# Reading a Binder Interface on a Bacterial Short Chain Dehydrogenase

The surface to be covered has two parts: the exposed edge of a β-strand, and beside it a helix whose outer face is mostly apolar. The target is a bacterial short chain dehydrogenase, and the sequence shown may be one domain of it. The binder is a 94-residue minibinder.

Nothing here comes from a laboratory: the structures are computed, and so is the call on each mutation, which rests on a model's view of the interface.

Target: MVGLTKSAALEYARKGIRVNAVCPGVIRTAMTERAVAQRPEREAFINNLHPMGRIGEPDEIAATALWLCSPAASFITGQALAVDGGMLAR

Starting binder: GVYPNVDLLFEGADAEERARAVEARLRRRLGPKARFRIERHPGDEGAVNMLVRLEPVAEVAAIRERFRERRRAHGRPAAEADAEDRRAFERLRQ

The two are predicted to dock like this:
Amino acid sequence: MVGLTKSAALEYARKGIRVNAVCPGVIRTAMTERAVAQRPEREAFINNLHPMGRIGEPDEIAATALWLCSPAASFITGQALAVDGGMLAR
Amino acid sequence: GVYPNVDLLFEGADAEERARAVEARLRRRLGPKARFRIERHPGDEGAVNMLVRLEPVAEVAAIRERFRERRRAHGRPAAEADAEDRRAFERLRQ
Repeated sequence: MVGLTKSAALEYARKGIRVNAVCPGVIRTAMTERAVAQRPEREAFINNLHPMGRIGEPDEIAATALWLCSPAASFITGQALAVDGGMLAR
Repeated sequence: GVYPNVDLLFEGADAEERARAVEARLRRRLGPKARFRIERHPGDEGAVNMLVRLEPVAEVAAIRERFRERRRAHGRPAAEADAEDRRAFERLRQ
């Protein structure tokens, strides 16, 4: 998929279409909440997978995606952005 | 048209649930009047690719129109426009 992002971005660049990817880490869902409620020690484990010490919220992913769609990002295309609290940087 | 495309790449356990949670937040931020298309495609190993293609939503359209006005009208207050440009450039720095 990341390679497809680069290829599509290059193919459509002169047509004014930007193509980027967002790669989320662990985010809070009903399933994550249930798993933590059943085994509280799991919360610390999941949080510590992230250098920032916490999981992400779905809104943090959504906000980033919409910012990439906005004119503020008008010179950004062909990029894959990890939004993962530092997980992949480790 | 010039509509940005963003792929959201969900991999690993619970990829579908994570994609659904993020889609709900995208729809909340875009509001009921926004014109957009969200396509979800299964990937390899249970992955989910969620392609977001936006018609100009009110928020995005307002930002785009502000950039157009600044370029047309050259006499607009430059400090606010420069601050927006500076913030955009700061996000690009390594």

In the starting model, the binder's first strand (residues 4 to 10) runs along the target strand from Ile17 to Pro24, held by backbone hydrogen bonds from Asn5, Asp7 and Leu9. The binder's first helix lies against the target helix that carries Pro58, Ile61, Ala62 and Leu66. Its Arg29 forms a salt bridge with the target's Asp59. Each trial below changes the best design so far.

## 1. Phe10 and Leu54

This trial puts histidine in place of Phe10 and valine in place of Leu54. Phe10, on strand 1, packs against the target's Pro24; Leu54, on strand 3, packs against Cys69. One would expect the double variant to bind the target much more weakly than the best design so far, which stands. Neither new side chain is placed with confidence. Perhaps histidine, being more polar, suits Pro24 less well than phenylalanine does.

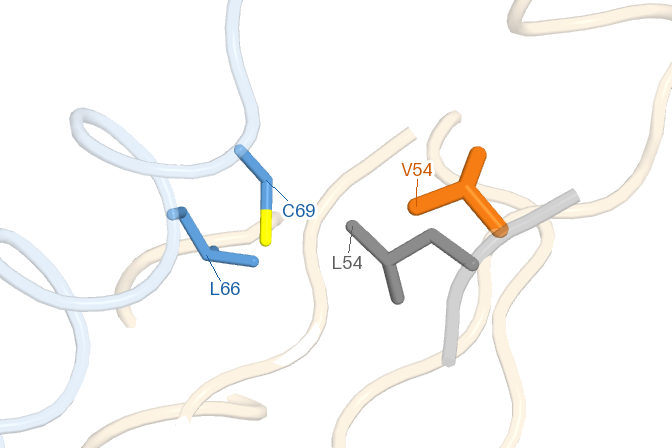
Valine (orange) in place of the binder's Leu54 (gray), laid onto the earlier design's pose, with the target's Leu66 and Cys69 in blue. Here and below, any dashes link polar atoms that lie close in one sampled model; the text follows the consensus of the predictions, so the two can differ.

## 2. Arg18 and Leu26

Both mutations sit on helix 1: glutamine in place of Arg18, which lies along the target's Ile27, and glutamate in place of Leu26, which packs on Ala62 and Leu66. With both made, the binder is predicted to bind the target far less readily, and neither is kept. The model gives no reliable position for either residue. A likely factor is the negative charge that glutamate brings to an apolar patch.

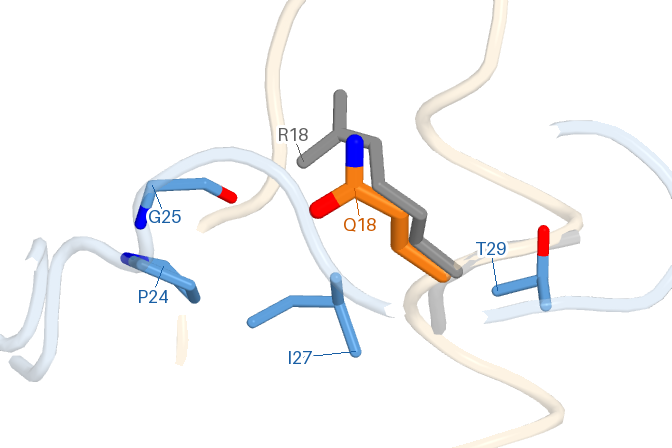
Glutamine in place of the binder's Arg18, near the target's Pro24, Gly25, Ile27 and Thr29.

## 3. Pro4 and Val6

Here glutamate stands in place of Pro4 and isoleucine in place of Val6, both on strand 1. Pro4 touches the target's Cys69; Val6 packs on Ala65, Leu68 and Cys69. If the pair is applied to the binder, predicted binding goes down, so the best design so far is unchanged. Glu4 does gain a salt bridge with the target's Arg18, and Ile6 reaches Asn20 and Val22 but leaves Ala65. Elsewhere, Leu9 loses Ala21. The new charge pairing apparently does not make up for the rest.

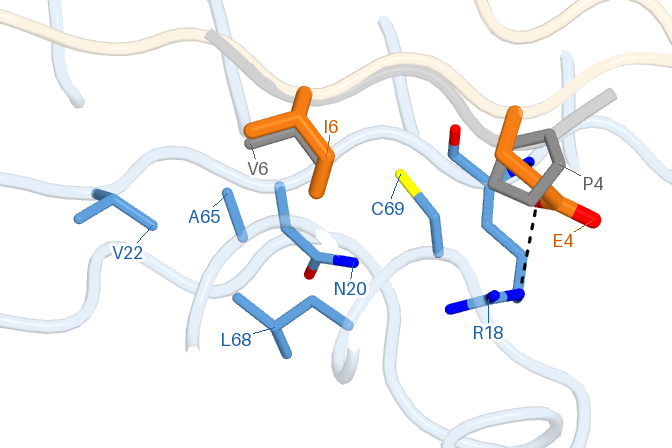
Glutamate in place of the binder's Pro4 and isoleucine in place of Val6, near the target's Arg18, Asn20, Val22, Ala65, Leu68 and Cys69.

## 4. Pro4 and Val22

Now alanine takes the place of Pro4, and phenylalanine the place of Val22, a helix 1 residue packed against the target's Pro58, Ile61 and Ala62. Next to the best design so far, this variant is predicted to bind the target much worse, and it is set aside. No dependable contacts can be read for either residue. Phenylalanine is apolar like valine but far larger, so it may be too bulky here.

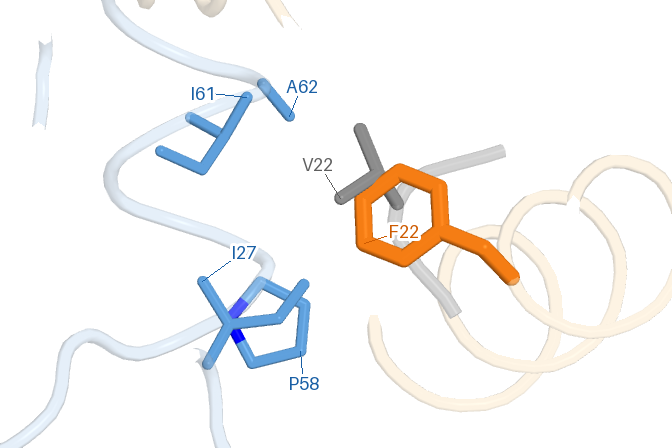
Phenylalanine in place of the binder's Val22, laid onto the earlier design's pose, near the target's Ile27, Pro58, Ile61 and Ala62.

## 5. Tyr3, Pro4, Asp7 and Arg64

Four mutations arrive together: phenylalanine in place of Tyr3, arginine in place of Pro4, asparagine in place of Asp7 and tyrosine in place of Arg64. Tyr3 and Arg64 have only slight contact with the target's Ile17 and Pro71. Asp7 packs on Ala21 and bonds through its backbone to Asn20 and Val22. The set is predicted to render the binder less sticky toward the target, and it is dropped. The new side chains are not confidently placed. One possible cost is Arg4, a positive charge brought close to the target's own Arg18.

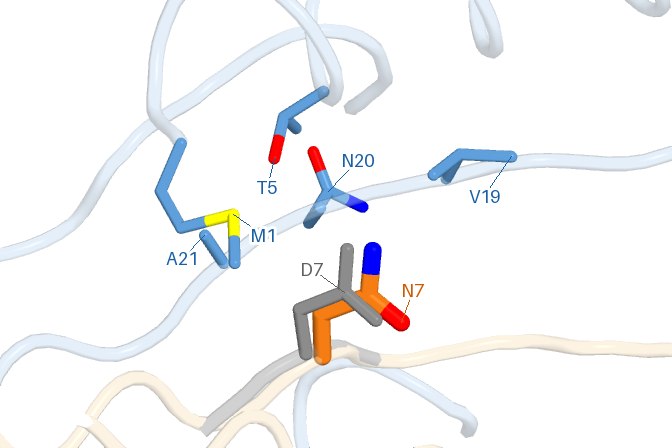
Asparagine in place of the binder's Asp7, near the target's Met1, Thr5, Val19, Asn20 and Ala21.

## 6. Arg18 and Val22

Histidine replaces Arg18, which packs on the target's Ile27, and leucine replaces Val22, which sits on Pro58, Ile61 and Ala62. One would expect this variant to bind the target more weakly than the best design so far, which is retained. Neither residue has a trustworthy position in the model. Leucine is as apolar as valine, so polarity cannot be the objection at position 22, and the contacts leave the cause open.

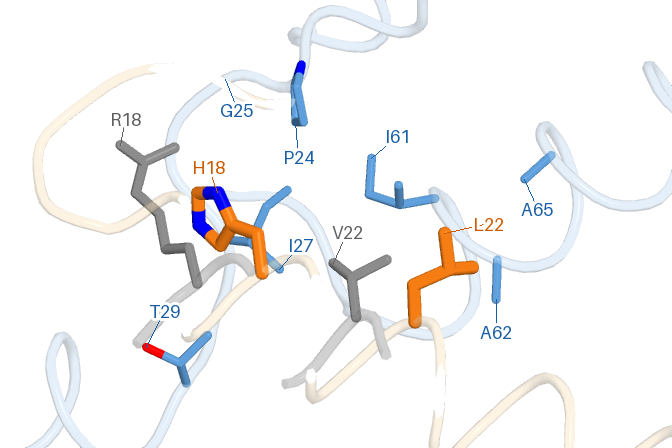
Histidine in place of the binder's Arg18 and leucine in place of Val22, near the target's Pro24, Gly25, Ile27, Thr29, Ile61, Ala62 and Ala65.

## 7. Leu9 and Arg29

Isoleucine goes in place of Leu9, which packs on the target's Met1, Ala21 and Cys23 and bonds through its backbone to Val22. Glycine goes in place of Arg29, which pairs with Asp59 and lies over Ala63 and Leu66. So changed, the binder is predicted to bind the target less readily, and neither mutation is carried forward. The new contacts are uncertain, but glycine has no side chain with which to keep the salt bridge, a plausible part of the loss.

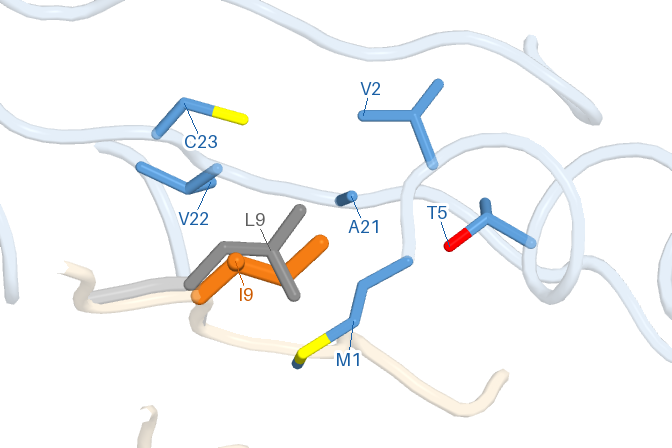
Isoleucine in place of the binder's Leu9, near the target's Met1, Val2, Thr5, Ala21, Val22 and Cys23.

## 8. Val22 and Leu30

This trial trims helix 1: glycine in place of Val22, at the target's Pro58, Ile61 and Ala62, and valine in place of Leu30, which packs on Leu66. If both are applied, predicted binding goes down sharply; the best design so far stays. The model does not settle on a position for either. Both replacements are smaller, so lost apolar contact is a reasonable inference.

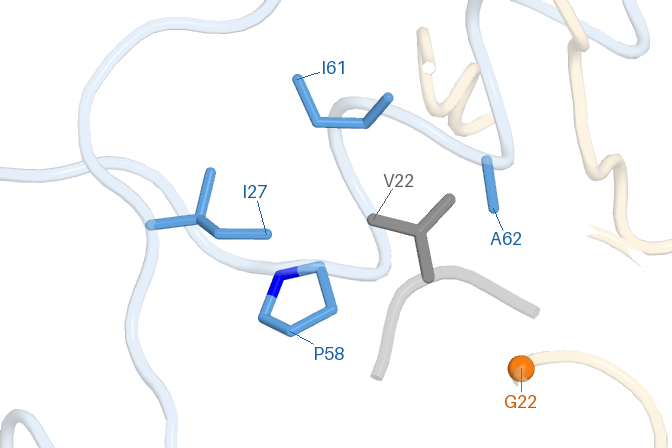
Glycine in place of the binder's Val22, laid onto the earlier design's pose, near the target's Ile27, Pro58, Ile61 and Ala62.

## 9. Pro4 and Arg18

Glutamine stands in place of Pro4, which touches the target's Cys69, and threonine in place of Arg18, which touches Ile27. Next to the best design so far, the variant is predicted to bind the target about equally well, so it does not replace it. The binder shifts in its pose. Gln4 bonds with its side chain to the backbone of the target's Arg18, Thr18 still meets Ile27, and Asp14 gains a hydrogen bond to Thr32. Asn5, Asp7 and Leu9 each lose some packing, so gains and losses may simply cancel.

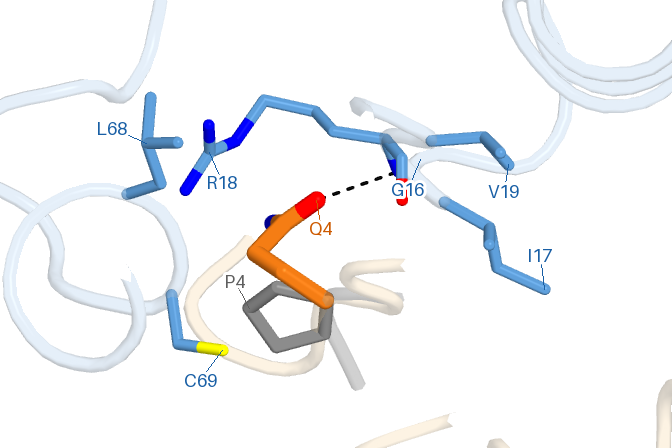
Glutamine in place of the binder's Pro4, near the target's Gly16, Ile17, Arg18, Val19, Leu68 and Cys69.

## 10. Asn5 and Ala88

Aspartate takes the place of Asn5, which packs on the target's Val19 and bonds through its backbone to Arg18 and Asn20. Tryptophan takes the place of Ala88, a helix 3 residue with no steady contact. The pair is predicted to make the binder neither noticeably more nor less sticky toward the target, and it is not adopted. Asp5 keeps every listed contact of Asn5, as one would hope when the backbone does the bonding. Trp88 reaches Cys69, while Ile63 leaves Pro71.

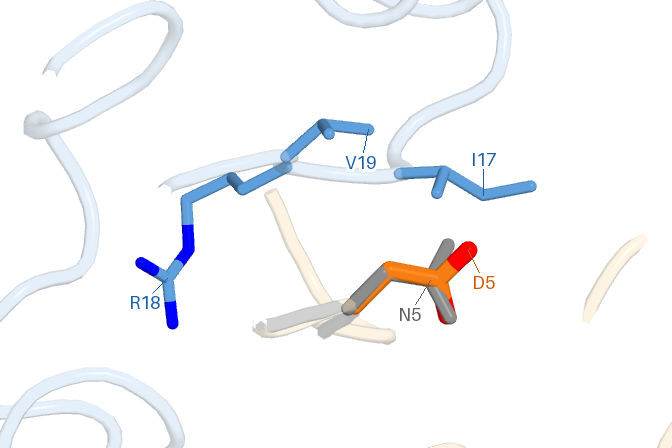
Aspartate in place of the binder's Asn5, near the target's Ile17, Arg18 and Val19.

## 11. Asp14, Glu17, Leu26 and Phe67

The four mutations are lysine in place of Asp14, aspartate in place of Glu17, tyrosine in place of Leu26 and isoleucine in place of Phe67. Asp14 packs on the target's Met31. Glu17 bonds with its side chain to Thr29 and to the backbone of Ala30 and Met31. Leu26 covers Ala62 and Leu66, and Phe67 touches Pro71. One would expect the variant to bind the target much more weakly, and the best design so far holds. None of the new contacts is reliable. Aspartate is shorter than glutamate and may fail to reach the same partners.

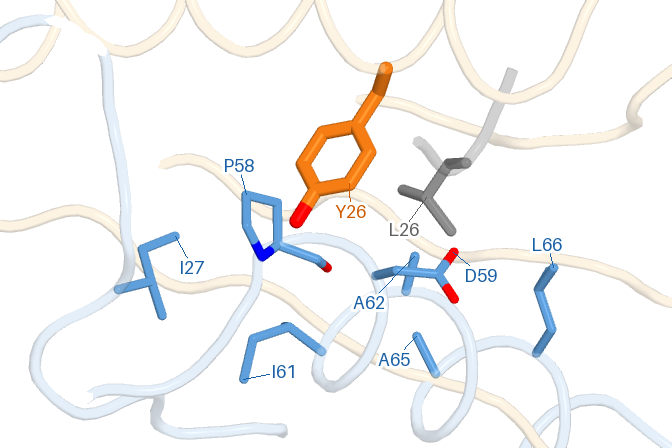
Tyrosine in place of the binder's Leu26, laid onto the earlier design's pose, near the target's Ile27, Pro58, Asp59, Ile61, Ala62, Ala65 and Leu66.

## 12. Arg18 and Phe36

Glutamate replaces Arg18, which packs on the target's Ile27, and tryptophan replaces Phe36, a strand 2 residue without steady contact. With both in place, the binder is predicted to bind the target more readily. Both are carried forward in the new best design so far. The side chain of Glu18 now bonds to the backbone of Ile27 and also packs on Thr29, and Asn5 gains a side-chain bond to the backbone of Arg18. Trp36 still touches nothing steadily. The added hydrogen bonds plausibly help, though the trial does not separate the two mutations.

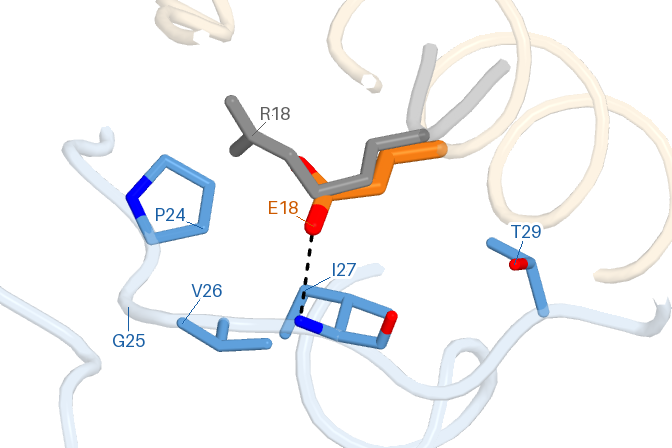
Glutamate in place of the binder's Arg18, near the target's Pro24, Gly25, Val26, Ile27 and Thr29.

## 13. Gly1 and Met50

Serine goes in place of Gly1, which only grazes the target near Gly16, Arg18 and Ser74, and isoleucine in place of Met50, which has no steady contact. If the two are applied to the binder, predicted binding goes up, and both join the best design so far. Ser1 remains loosely placed, near Lys15 and Gly16, and Ile50 touches nothing steadily. The one clear gain is indirect: Trp36 now packs on Cys69. These contacts explain the result only thinly.

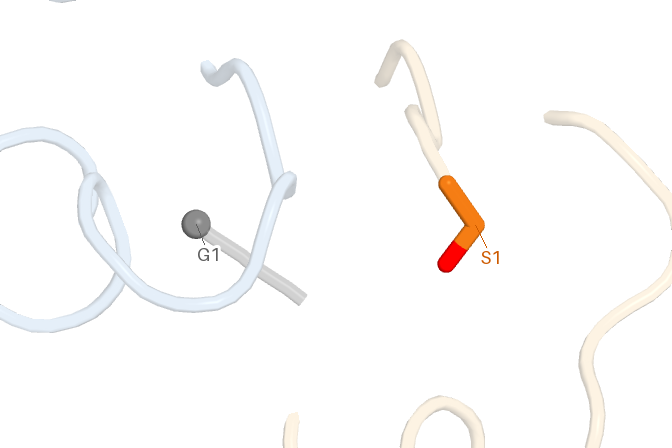
Serine in place of the binder's Gly1, with the old binder laid onto the new pose and no target residue close enough to be drawn.

## 14. Ser1 and Val22

Leucine is placed at Ser1, which lies loosely by the target's Lys15 and Gly16, and histidine at Val22, which packs on Pro58, Ile61 and Ala62. Next to the best design so far, this variant is predicted to bind the target much worse, and neither mutation stays. The model is unsure of both residues. Histidine is more polar than valine, a likely mismatch with this apolar surface.

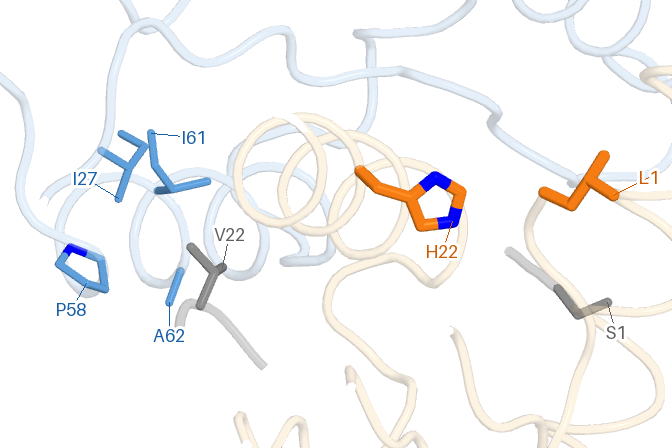
Leucine in place of the binder's Ser1 and histidine in place of Val22, laid onto the earlier design's pose, near the target's Ile27, Pro58, Ile61 and Ala62.

## 15. Asp7, Pro32, Phe67 and Phe89

Tryptophan stands in place of Asp7, glycine in place of Pro32, leucine in place of Phe67 and tyrosine in place of Phe89. Asp7 packs on the target's Ala21 and bonds through its backbone to Asn20 and Val22. Pro32 has no steady contact, Phe67 touches Ala8, and Phe89 touches Glu11 and Tyr12. Together the four are predicted to render the binder stickier toward the target, and all are carried forward. Trp7 keeps the backbone bonds and Ala21 and adds Met1, while the other three new residues have no steady contact. The larger apolar surface of tryptophan may help, but its share is not isolated.

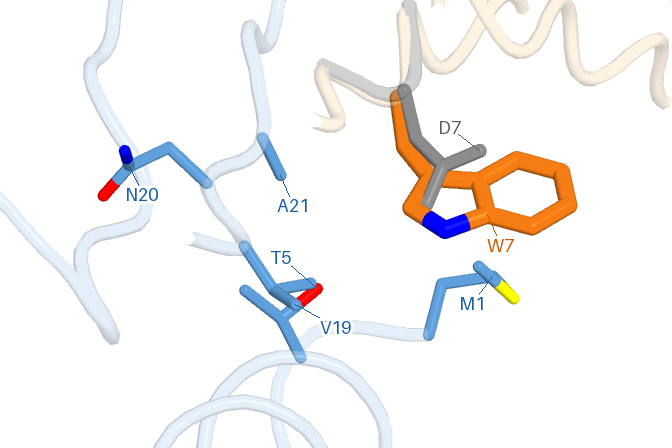
Tryptophan in place of the binder's Asp7, near the target's Met1, Thr5, Val19, Asn20 and Ala21.

## 16. Pro4 and Glu18

Methionine takes the place of Pro4, which packs on the target's Cys69, and valine the place of Glu18, whose side chain bonds to the backbone of Ile27 and packs on Thr29. One would expect this variant to bind the target much more weakly than the best design so far, which remains. Met4 gains Arg18 and Ser70, and Val18 still packs on Ile27 and Thr29. However, valine cannot make the side-chain hydrogen bond, and Asn5 loses its own to the backbone of Arg18. Those losses probably matter more than the added packing.

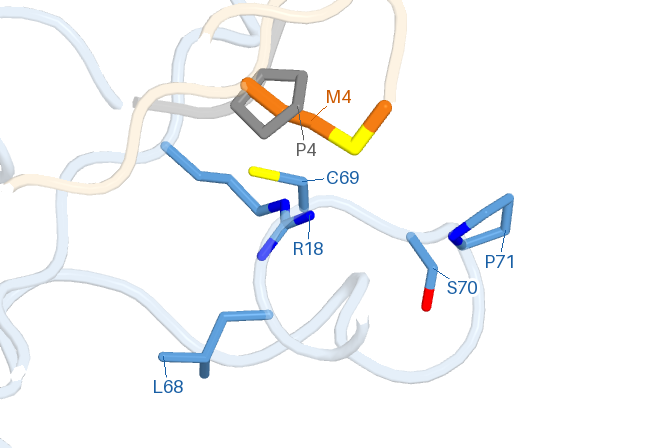
Methionine in place of the binder's Pro4, near the target's Arg18, Leu68, Cys69, Ser70 and Pro71.

## 17. Asn5, Val6, Leu26 and Arg72

The mutations are glutamate in place of Asn5, phenylalanine in place of Val6, threonine in place of Leu26 and leucine in place of Arg72. Asn5 bonds to the target's Arg18 and Asn20 and packs on Val19. Val6 sits on Ala65, Leu68 and Cys69, Leu26 on Ala62 and Leu66, and Arg72 has no steady contact. With all four made, the binder is predicted to bind the target far less readily, and they are rejected. No new contact is dependable. Threonine offers less apolar surface than leucine, one likely cost among several.

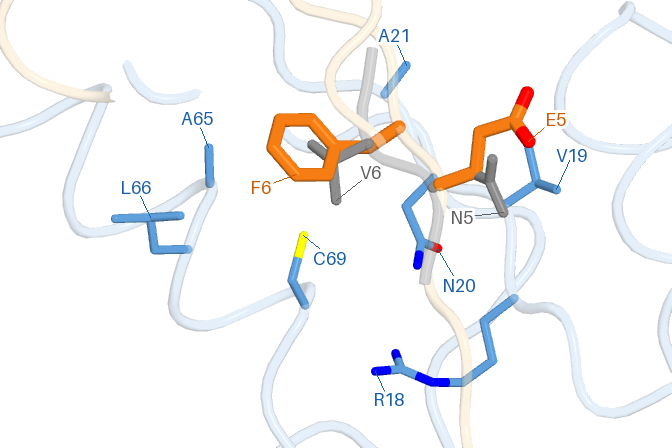
Glutamate in place of the binder's Asn5 and phenylalanine in place of Val6, near the target's Arg18, Val19, Asn20, Ala21, Ala65, Leu66 and Cys69.

## The design that stands at the end

The overall best is the design from trial 15. It carries Ser1, Trp7, Glu18, Gly32, Trp36, Ile50, Leu67 and Tyr89, and is predicted to bind far better than the starting binder.

Final binder: SVYPNVWLLFEGADAEEEARAVEARLRRRLGGKARWRIERHPGDEGAVNILVRLEPVAEVAAIRERLRERRRAHGRPAAEADAEDRRAYERLRQ

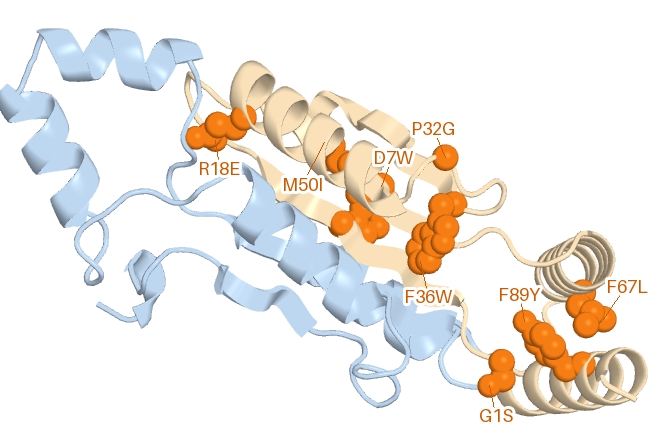
The whole final complex, with the target in pale blue, the binder in pale orange, and the side chains that differ from the start as orange spheres.

## What this target wants from a binder

The predictions favor a binder strand paired with the target's Arg18 to Val22 edge through its backbone, with side chains chosen for what lies beside them. At position 7, tryptophan over Met1 and Ala21 belongs to the best design. Position 4 keeps proline: glutamine comes out about even, and the other replacements fare worse, always alongside other mutations.

On the helix, the target's Pro58, Ile61, Ala62 and Leu66 call for apolar side chains of the right size. Valine at 22 and leucine at 26 outlast every replacement tried, whether larger, smaller or more polar, though never tested alone. Arginine at 29 answers Asp59, and its one replacement, glycine, goes with a loss.

Near Ile27 and Thr29, the predictions favor a side chain at position 18 that can both pack and hydrogen bond, as glutamate does. What to avoid, on this evidence, is charge against the apolar helix face, side chains too short to reach their partners, and packing gained at the expense of hydrogen bonds. Since every trial changes at least two residues, these remain working lessons, best tested one mutation at a time.